Researcher: The target is a bacterial HPt domain-containing protein: MLTIEKLRAYGADVDEGLARCMNMEDFYIGLVRKALADNKLPLLEKQIGEGDFDAAFETAHSLKGMYANLSLSPLTKPVTEITDLLRSKAEADYSLLMEEAKKQFDILCNL

The starting nanobody is: QVQLVETGGGLVQPGGSLRLSCTASGFTFRDAAMRWVRQAPGKGLEWLSGIAPGDGGTTYADSVKGRFTISRDNAKNTLYLQMNSLQPDDTAVYFCAAVWDTWGEPGEPFQLKAYWGQGTQVTVSS

Backbone model:
């Protein structure tokens, strides 16, 4: 069962996330569960691998916004970097960043 | 435009009861988590009670547990606070607040929305 204490131990800034939810714990946890249920990291990875960087940017930017609003910092960090690199269409080792994002997502799912 | 309007405040004698209403418009009421907060003279904001979206569960601060009851009528877009056994230290401006998200709305980015009402005065005095 997901709890505020588990999210804090994971590294989420739960005080910031709760403040955005008027300190309603069940509502905040419910949003985190919704975000985990709609896992678009595999879609992002596929889009990057196919070279569809315009679609990949749109997906990454959406995920960045969602994870940042929920203050899921360990997950937000790699997704933000992916978003910034895609925005500038930079050549980069996206595999390493995707691996980190998937790792942080899996840790969050198993709390 | 989002509006939250509290009504039902007024003057009541100690031991009395009041029922506050908060009528909402401009958003899908049943999707919002709702809460009541008060501000007594010379004090900061005090959280009182919350109710989850839909027919979700309720929570209460220890100071009002057993005396106050939060409820919602999703068909009427209205949040309620039944206040019983009122005492002078319950005198305050009472606010409703709503929080919801735009998750799943077509063409909408994910956003958290939070709004406050203007408040209604409750005065408990002999």
């Amino acid at each position: 069962m997901l709890t505020i204490e588990k999210l804090r131990a994971y590294g989420a800034d739960v005080d910031e996330g709760l403040a955005r939810c008027m300190n309603m714990e069940d509502f905040y946890i419910g949003l985190v569960r919704k975000a985990l249920a709609d896992n678009k990291l595999p879609l992002l990875e596929k889009q990057i691998g196919e070279g569809d960087f315009d679609a990949a940017f749109e997906t990454a930017h959406s995920l960045k916004g969602m994870y940042a609003n929920l203050s899921l910092s360990p997950l937000t960090k790699p997704v933000t970097e992916i978003t910034d690199l895609l925005r500038s269409k930079a050549e980069a080792d996206y595999s390493l960043l995707m691996e980190e994002a998937k790792k942080q997502f899996d840790i969050l799912c198993n709390l | 435009q989002v509006q939250l309007v509290e009504t039902g405040g007024g003057l009541v004698q100690p031991g009395g009861s009041l029922r506050l209403s908060c009528t909402a418009s401009g958003f899908t009421f049943r999707d919002a988590a709702m809460r009541w907060v008060r501000q007594a003279p010379g004090k900061g904001l005090e959280w009182l009670s919350g109710i989850a979206p839909g027919d979700g569960g309720t929570t209460y601060a220890d100071s009002v547990k057993g005396r106050f009851t939060i409820s919602r009528d999703n068909a009427k877009n209205t949040l309620y606070l039944q206040m019983n056994s009122l005492q002078p230290d319950d005198t305050a401006v009472y606010f409703c607040a709503a929080v919801w998200d735009t998750w799943g709305e077509p063409g909408e980015p994910f956003q958290l929305k939070a709004y406050w009402g203007q408040g209604t005065q409750v005065t408990v005095s002999s």

Modeller: Every structure and effect here comes from a computed prediction of the interface, not from measurement.

Researcher: What does Arg35Glu in CDR1 do together with Trp103Val and Leu112Lys in CDR3?

Modeller: The mutant ranks below the start and has no reliable pose. Originally, Arg35 hydrogen-bonds to the target's Met22 backbone, Trp103 covers target Lys34, Ala35, Asp38 and Met66, and Leu112 meets target Arg20, Phe27 and Leu31. Altered charges or lost bulk could each be responsible.

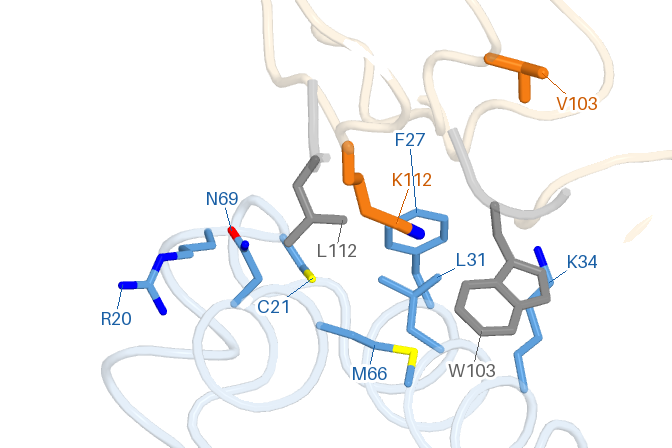
Leu112Lys and Trp103Val on the earlier pose, with old side chains gray, new ones orange, and target residues including Arg20, Leu31 and Met66 blue. The close-ups each come from a single predicted structure, whose polar contacts are dashed; the discussion ignores those that don't recur across predictions.

Researcher: And Asp101Glu, Leu112Gly and Ala114Gly, all in CDR3?

Modeller: They are predicted to weaken binding. Glutamate lengthens a side chain that forms a salt bridge with target Lys34, while the glycines remove side chains resting on target Leu31 and Met22, among others. The new pose is uncertain, and the effects cannot be separated.

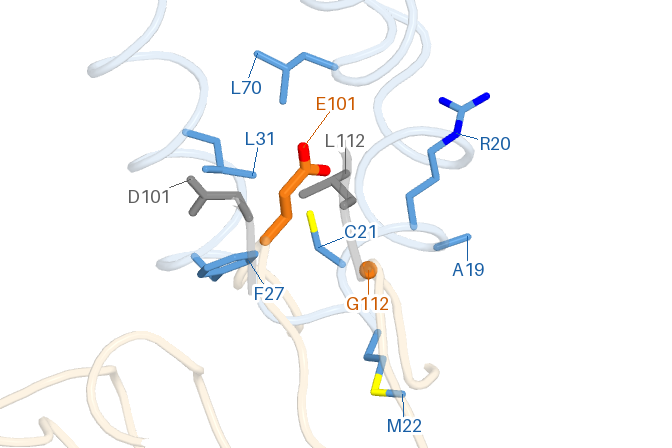
Leu112Gly and Asp101Glu on the earlier pose, near target Arg20, Phe27 and Leu31.

Researcher: What about Arg35Asn alone?

Modeller: It scores below the start, with no dependable pose. Besides making its hydrogen bond, arginine lies along target Met22 and Met24. Asparagine is probably too short to do both.

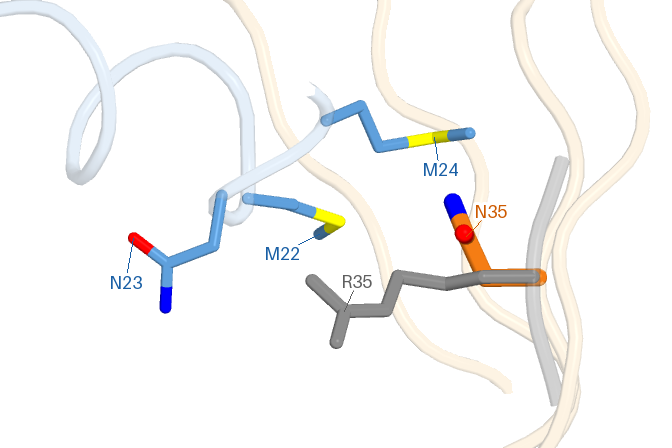
Arg35Asn on the earlier pose, beside target Met22, Asn23 and Met24.

Researcher: How does Pro53Glu in CDR2 fare with Trp100Leu and Ala114Asp in CDR3?

Modeller: That combination is predicted to be damaging. Pro53 and Trp100 only graze target Phe27, and Ala114 sits against target Met22. Acids may suit these nonpolar neighbours poorly, but the mutant cannot be placed reliably and no single mutation can be blamed.

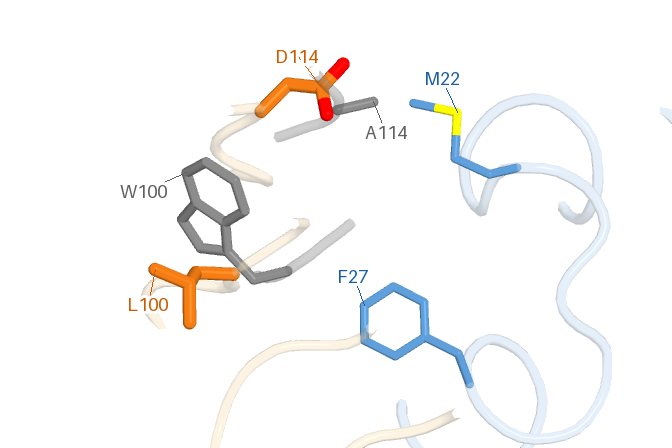
Ala114Asp and Trp100Leu with target Met22 and Phe27.

Researcher: And Arg35Glu with the CDR3 mutations Ala97Met and Leu112Glu?

Modeller: This mutant ranks lower, and its pose is unresolved. Ala97 and Arg35 both adjoin target Met22, where a larger residue at 97 might cause crowding. The glutamates also replace arginine's hydrogen-bond donor and leucine's nonpolar surface.

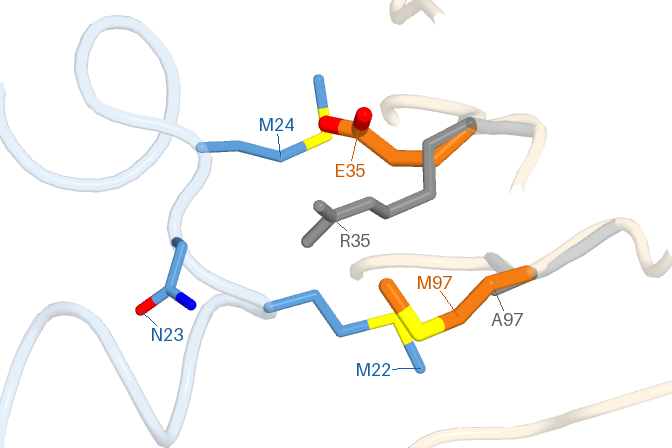
Arg35Glu and Ala97Met on the earlier pose, near target Met22, Asn23 and Met24.

Researcher: What does Asp101Leu do?

Modeller: It is expected to reduce affinity. Aspartate touches target Leu31 and pairs with target Lys34, whereas leucine yields no trustworthy pose. The cause could be the lost charge pair or the loop's preference for a small polar residue.

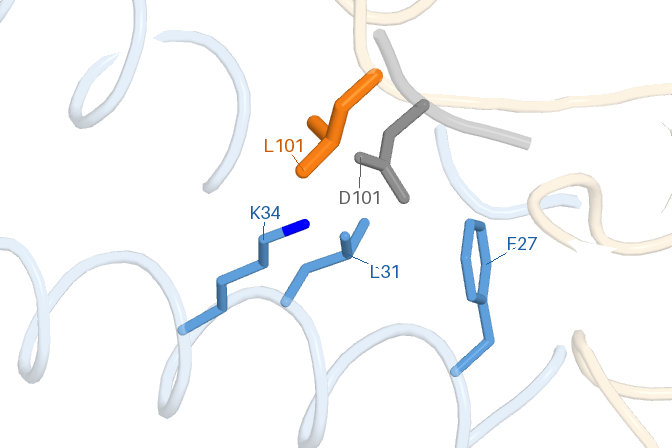
Asp101Leu with target Phe27, Leu31 and Lys34.

Researcher: And Phe110Val, further along CDR3?

Modeller: Weaker binding is predicted. The ring spans target Leu31, Met66, Asn69 and Leu70, a largely nonpolar helical surface. Valine probably cannot fill that space, though its placement is uncertain.

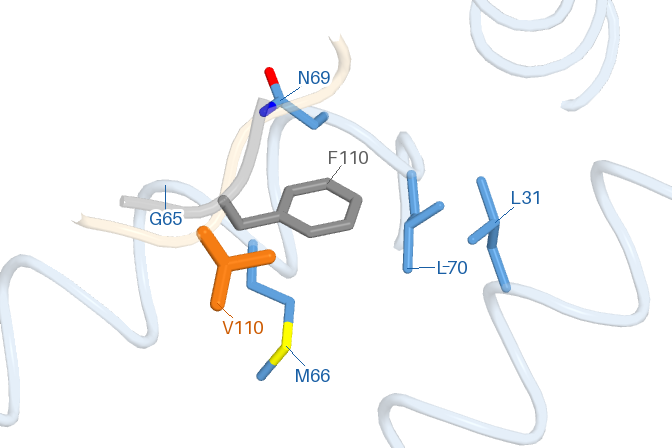
Phe110Val with target Leu31, Met66, Asn69 and Leu70.

Researcher: What about Ala98Lys, near the base of CDR3?

Modeller: It scores below the start. Alanine only brushes target Met22, and the mutant has no clear pose, so contacts do not explain the result.

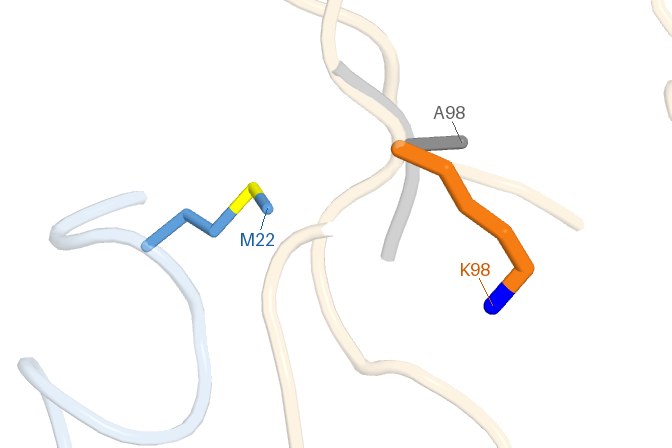
Ala98Lys on the earlier pose, near target Met22.

Researcher: How does Ala33Trp in CDR1 fare?

Modeller: The mutation is predicted to be damaging. Alanine fits against target Met24 and Phe27, likely leaving too little room for tryptophan. No convincing pose emerges.

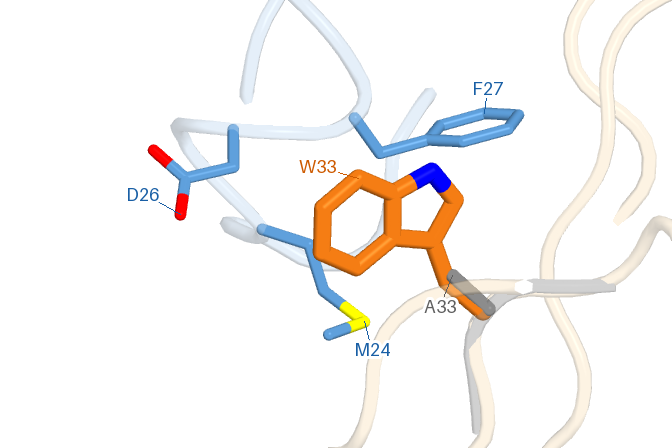
Ala33Trp on the earlier pose, beside target Met24, Asp26 and Phe27.

Researcher: And Ala114Asp by itself?

Modeller: It is predicted to be tolerated, ranking about level with the start. The nanobody adopts a different pose, in which residue 114 trades target Met22 for packing and a salt bridge with target Arg20. The new pairing may offset what is lost. The start remains the working design.

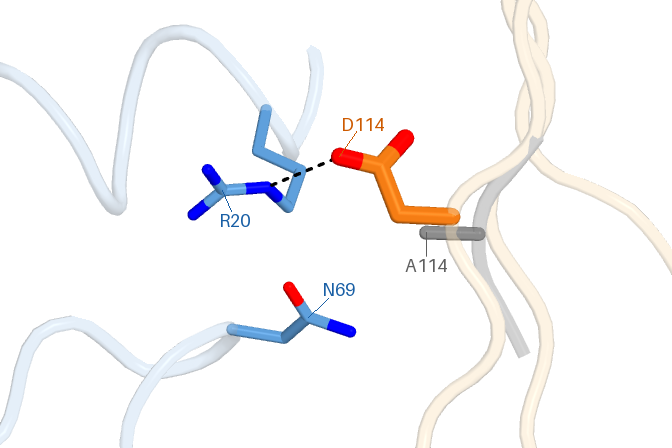
Ala114Asp with target Arg20 and Asn69, the old binder laid onto the new pose.

Researcher: What does Ala52Leu in CDR2 do?

Modeller: It is expected to enhance affinity greatly. Alanine makes no steady contact, while leucine reaches target Asp26 and Phe27. That added packing seems to outweigh two lost contacts, Phe110 with target Leu31 and Ala114 with target Met22. This mutant becomes the working design.

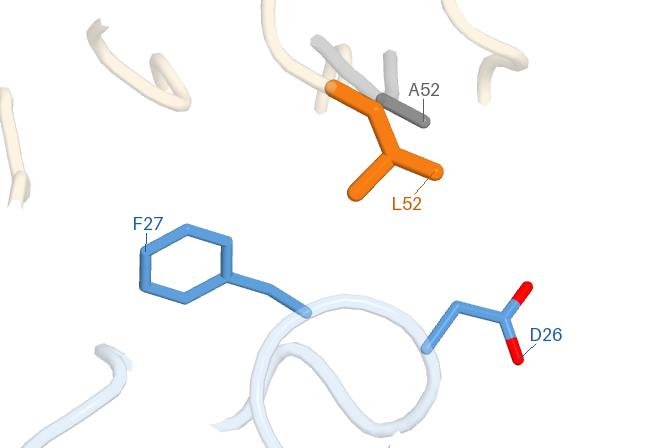
Ala52Leu with target Asp26 and Phe27.

Researcher: And Arg35Ile on that background?

Modeller: It ranks far lower. Isoleucine touches target Met22 and Phe27 but gives up the backbone hydrogen bond and target Met24. The pose shifts, parting Ala33, framework Trp47 and Phe110 from target Met24, Met22 and Leu70, respectively. Together with Arg35Asn, this suggests that the position needs both reach and a hydrogen-bond donor.

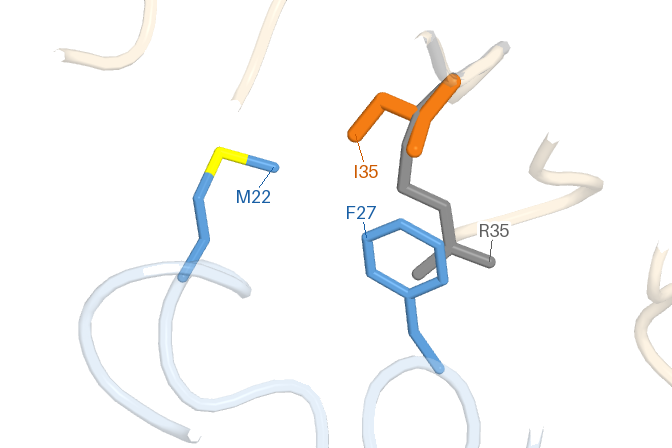
Arg35Ile with target Met22 and Phe27, the old binder laid onto the new pose.

Researcher: What about Trp100Leu, Leu112Ile and Lys113Thr in CDR3?

Modeller: Together they are predicted to be advantageous, and all three enter the working design. Ile112 keeps target Arg20 and Leu31 and adds target Cys21, while Leu100 and Thr113 make no steady contact. Phe110 regains target Leu31, and its backbone hydrogen-bonds to target Asn69. Ala114 returns to target Met22. The loop may be seated better, even though Asp101 loses its salt bridge with target Lys34.

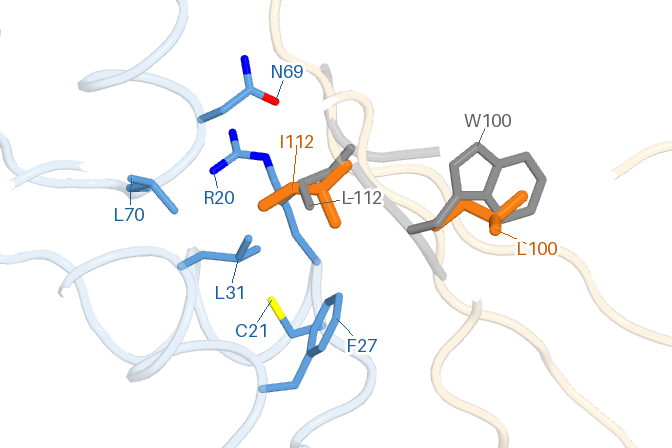
Leu112Ile and Trp100Leu with target Arg20, Cys21, Phe27 and Leu31.

Researcher: How does Ala33Ile fare?

Modeller: It scores far below the working design and lacks a credible pose. As with tryptophan, the likely problem is excess bulk where alanine meets target Met24 and Phe27.

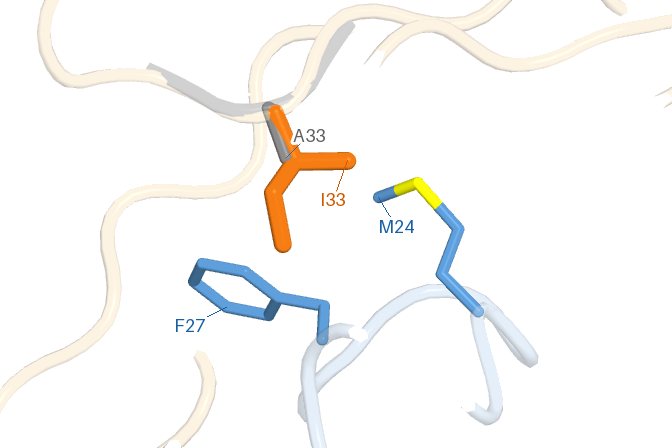
Ala33Ile on the earlier pose, beside target Met24 and Phe27.

Researcher: And Trp103Phe?

Modeller: This is predicted to strengthen binding and is carried forward. Both rings contact target Lys34, Ala35, Asp38 and Met66, and Phe110 loses its hydrogen bond to target Asn69, so contacts do not account for the gain. The smaller ring may simply fit more comfortably.

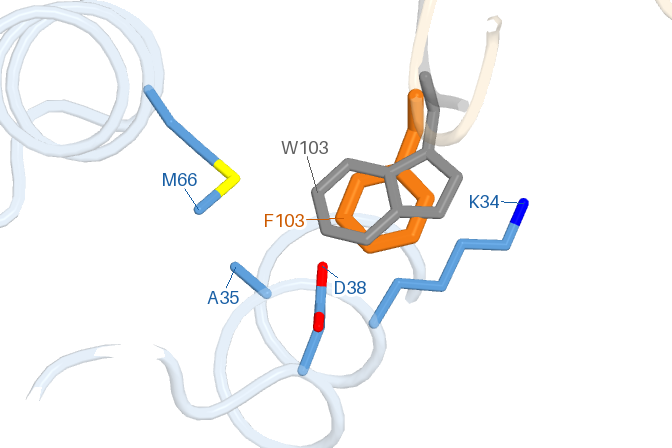
Trp103Phe with target Lys34, Ala35, Asp38 and Met66.

Researcher: What do Leu100Trp, Gln111Gly and Thr113Lys in CDR3 do?

Modeller: The mutant ranks lower than the working design. Trp100 just skims target Phe27, and positions 111 and 113 have no steady contact before or after. Asp101 recovers its salt bridge, but Phe110, Ile112 and Ala114 lose target Leu31, Cys21 and Met22, respectively. These mutations probably act indirectly, through loop shape.

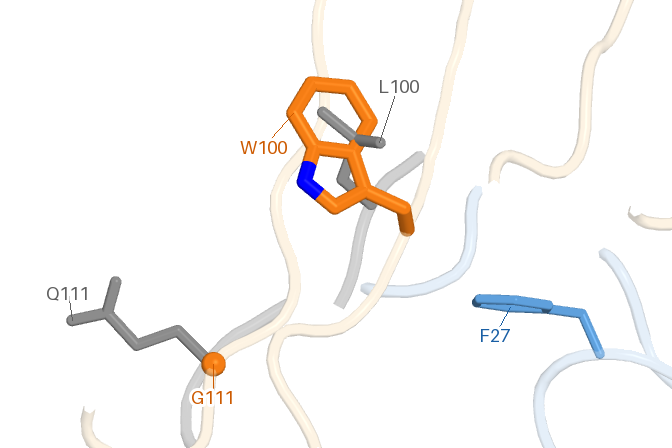
Leu100Trp and Gln111Gly with target Phe27.

Researcher: And Gly50Val and Pro53Tyr in CDR2, with Asp101Met?

Modeller: They are expected to reduce affinity sharply. In the working design, Gly50 lightly touches target Met24, Pro53 rests on target Phe27 and Asp101 on target Leu31. Each replacement is larger, so crowding is plausible, but there is no reliable pose to show where.

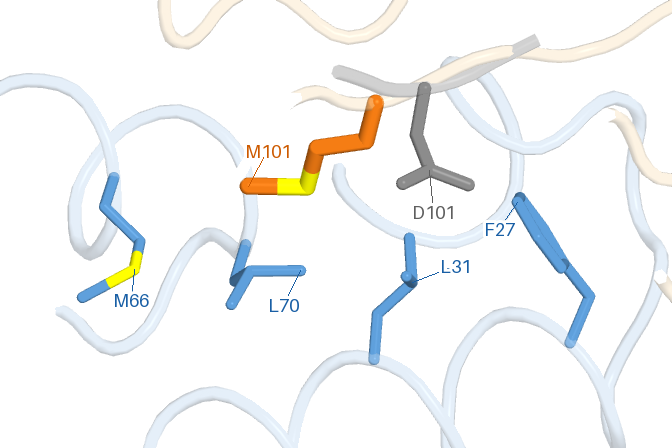
Asp101Met with target Phe27, Leu31, Met66 and Leu70.

Researcher: What about Ile112Leu alone?

Modeller: It is predicted to be very damaging. Leucine retains target Arg20 and Leu31 but touches target Phe27 instead of Cys21. The two side chains are the same size, so the position of the branch appears to matter.

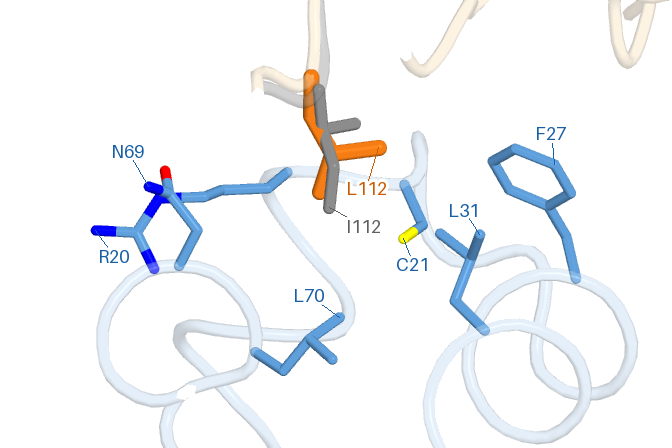
Ile112Leu with target Arg20, Cys21, Phe27 and Leu31.

Researcher: Which design ranks highest overall?

Modeller: The one carrying Ala52Leu, Trp100Leu, Trp103Phe, Leu112Ile and Lys113Thr. It scores far above the start and has a confidently predicted interface: QVQLVETGGGLVQPGGSLRLSCTASGFTFRDAAMRWVRQAPGKGLEWLSGILPGDGGTTYADSVKGRFTISRDNAKNTLYLQMNSLQPDDTAVYFCAAVLDTFGEPGEPFQITAYWGQGTQVTVSS

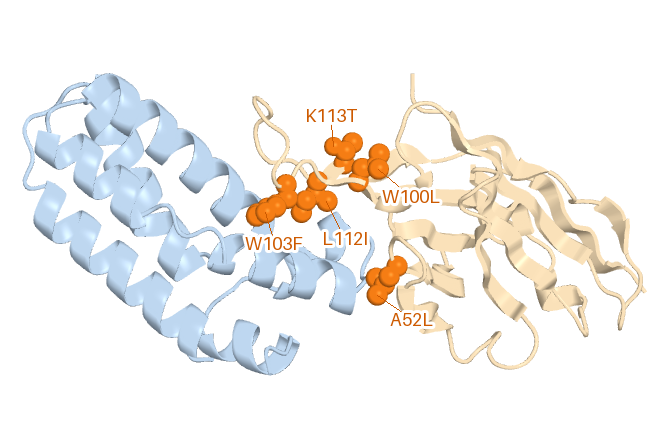
The final complex, with the target pale blue, the binder pale orange and side chains that differ from the start as orange spheres.

Researcher: What does this target want from a binder?

Modeller: The predictions favor closely fitted, mostly nonpolar packing. Target Met22 is surrounded by the binder's Trp47, Ala97, Val99, Ala114 and Trp116, with Arg35 hydrogen-bonding to its backbone. Against target Phe27, they favor a small alanine at binder position 33 and a longer leucine at 52, beside Pro53. Along the target's helices, they favor phenylalanines at binder positions 103 and 110 and isoleucine at 112. Asp101 is best retained, although its salt bridge appears dispensable.

They disfavor bulk at binder position 33, replacing Arg35, lysine at 98, shrinking Phe110 to valine and returning to leucine at 112. Even CDR3 residues with little target contact deserve care, since they may position the ones that carry the interface.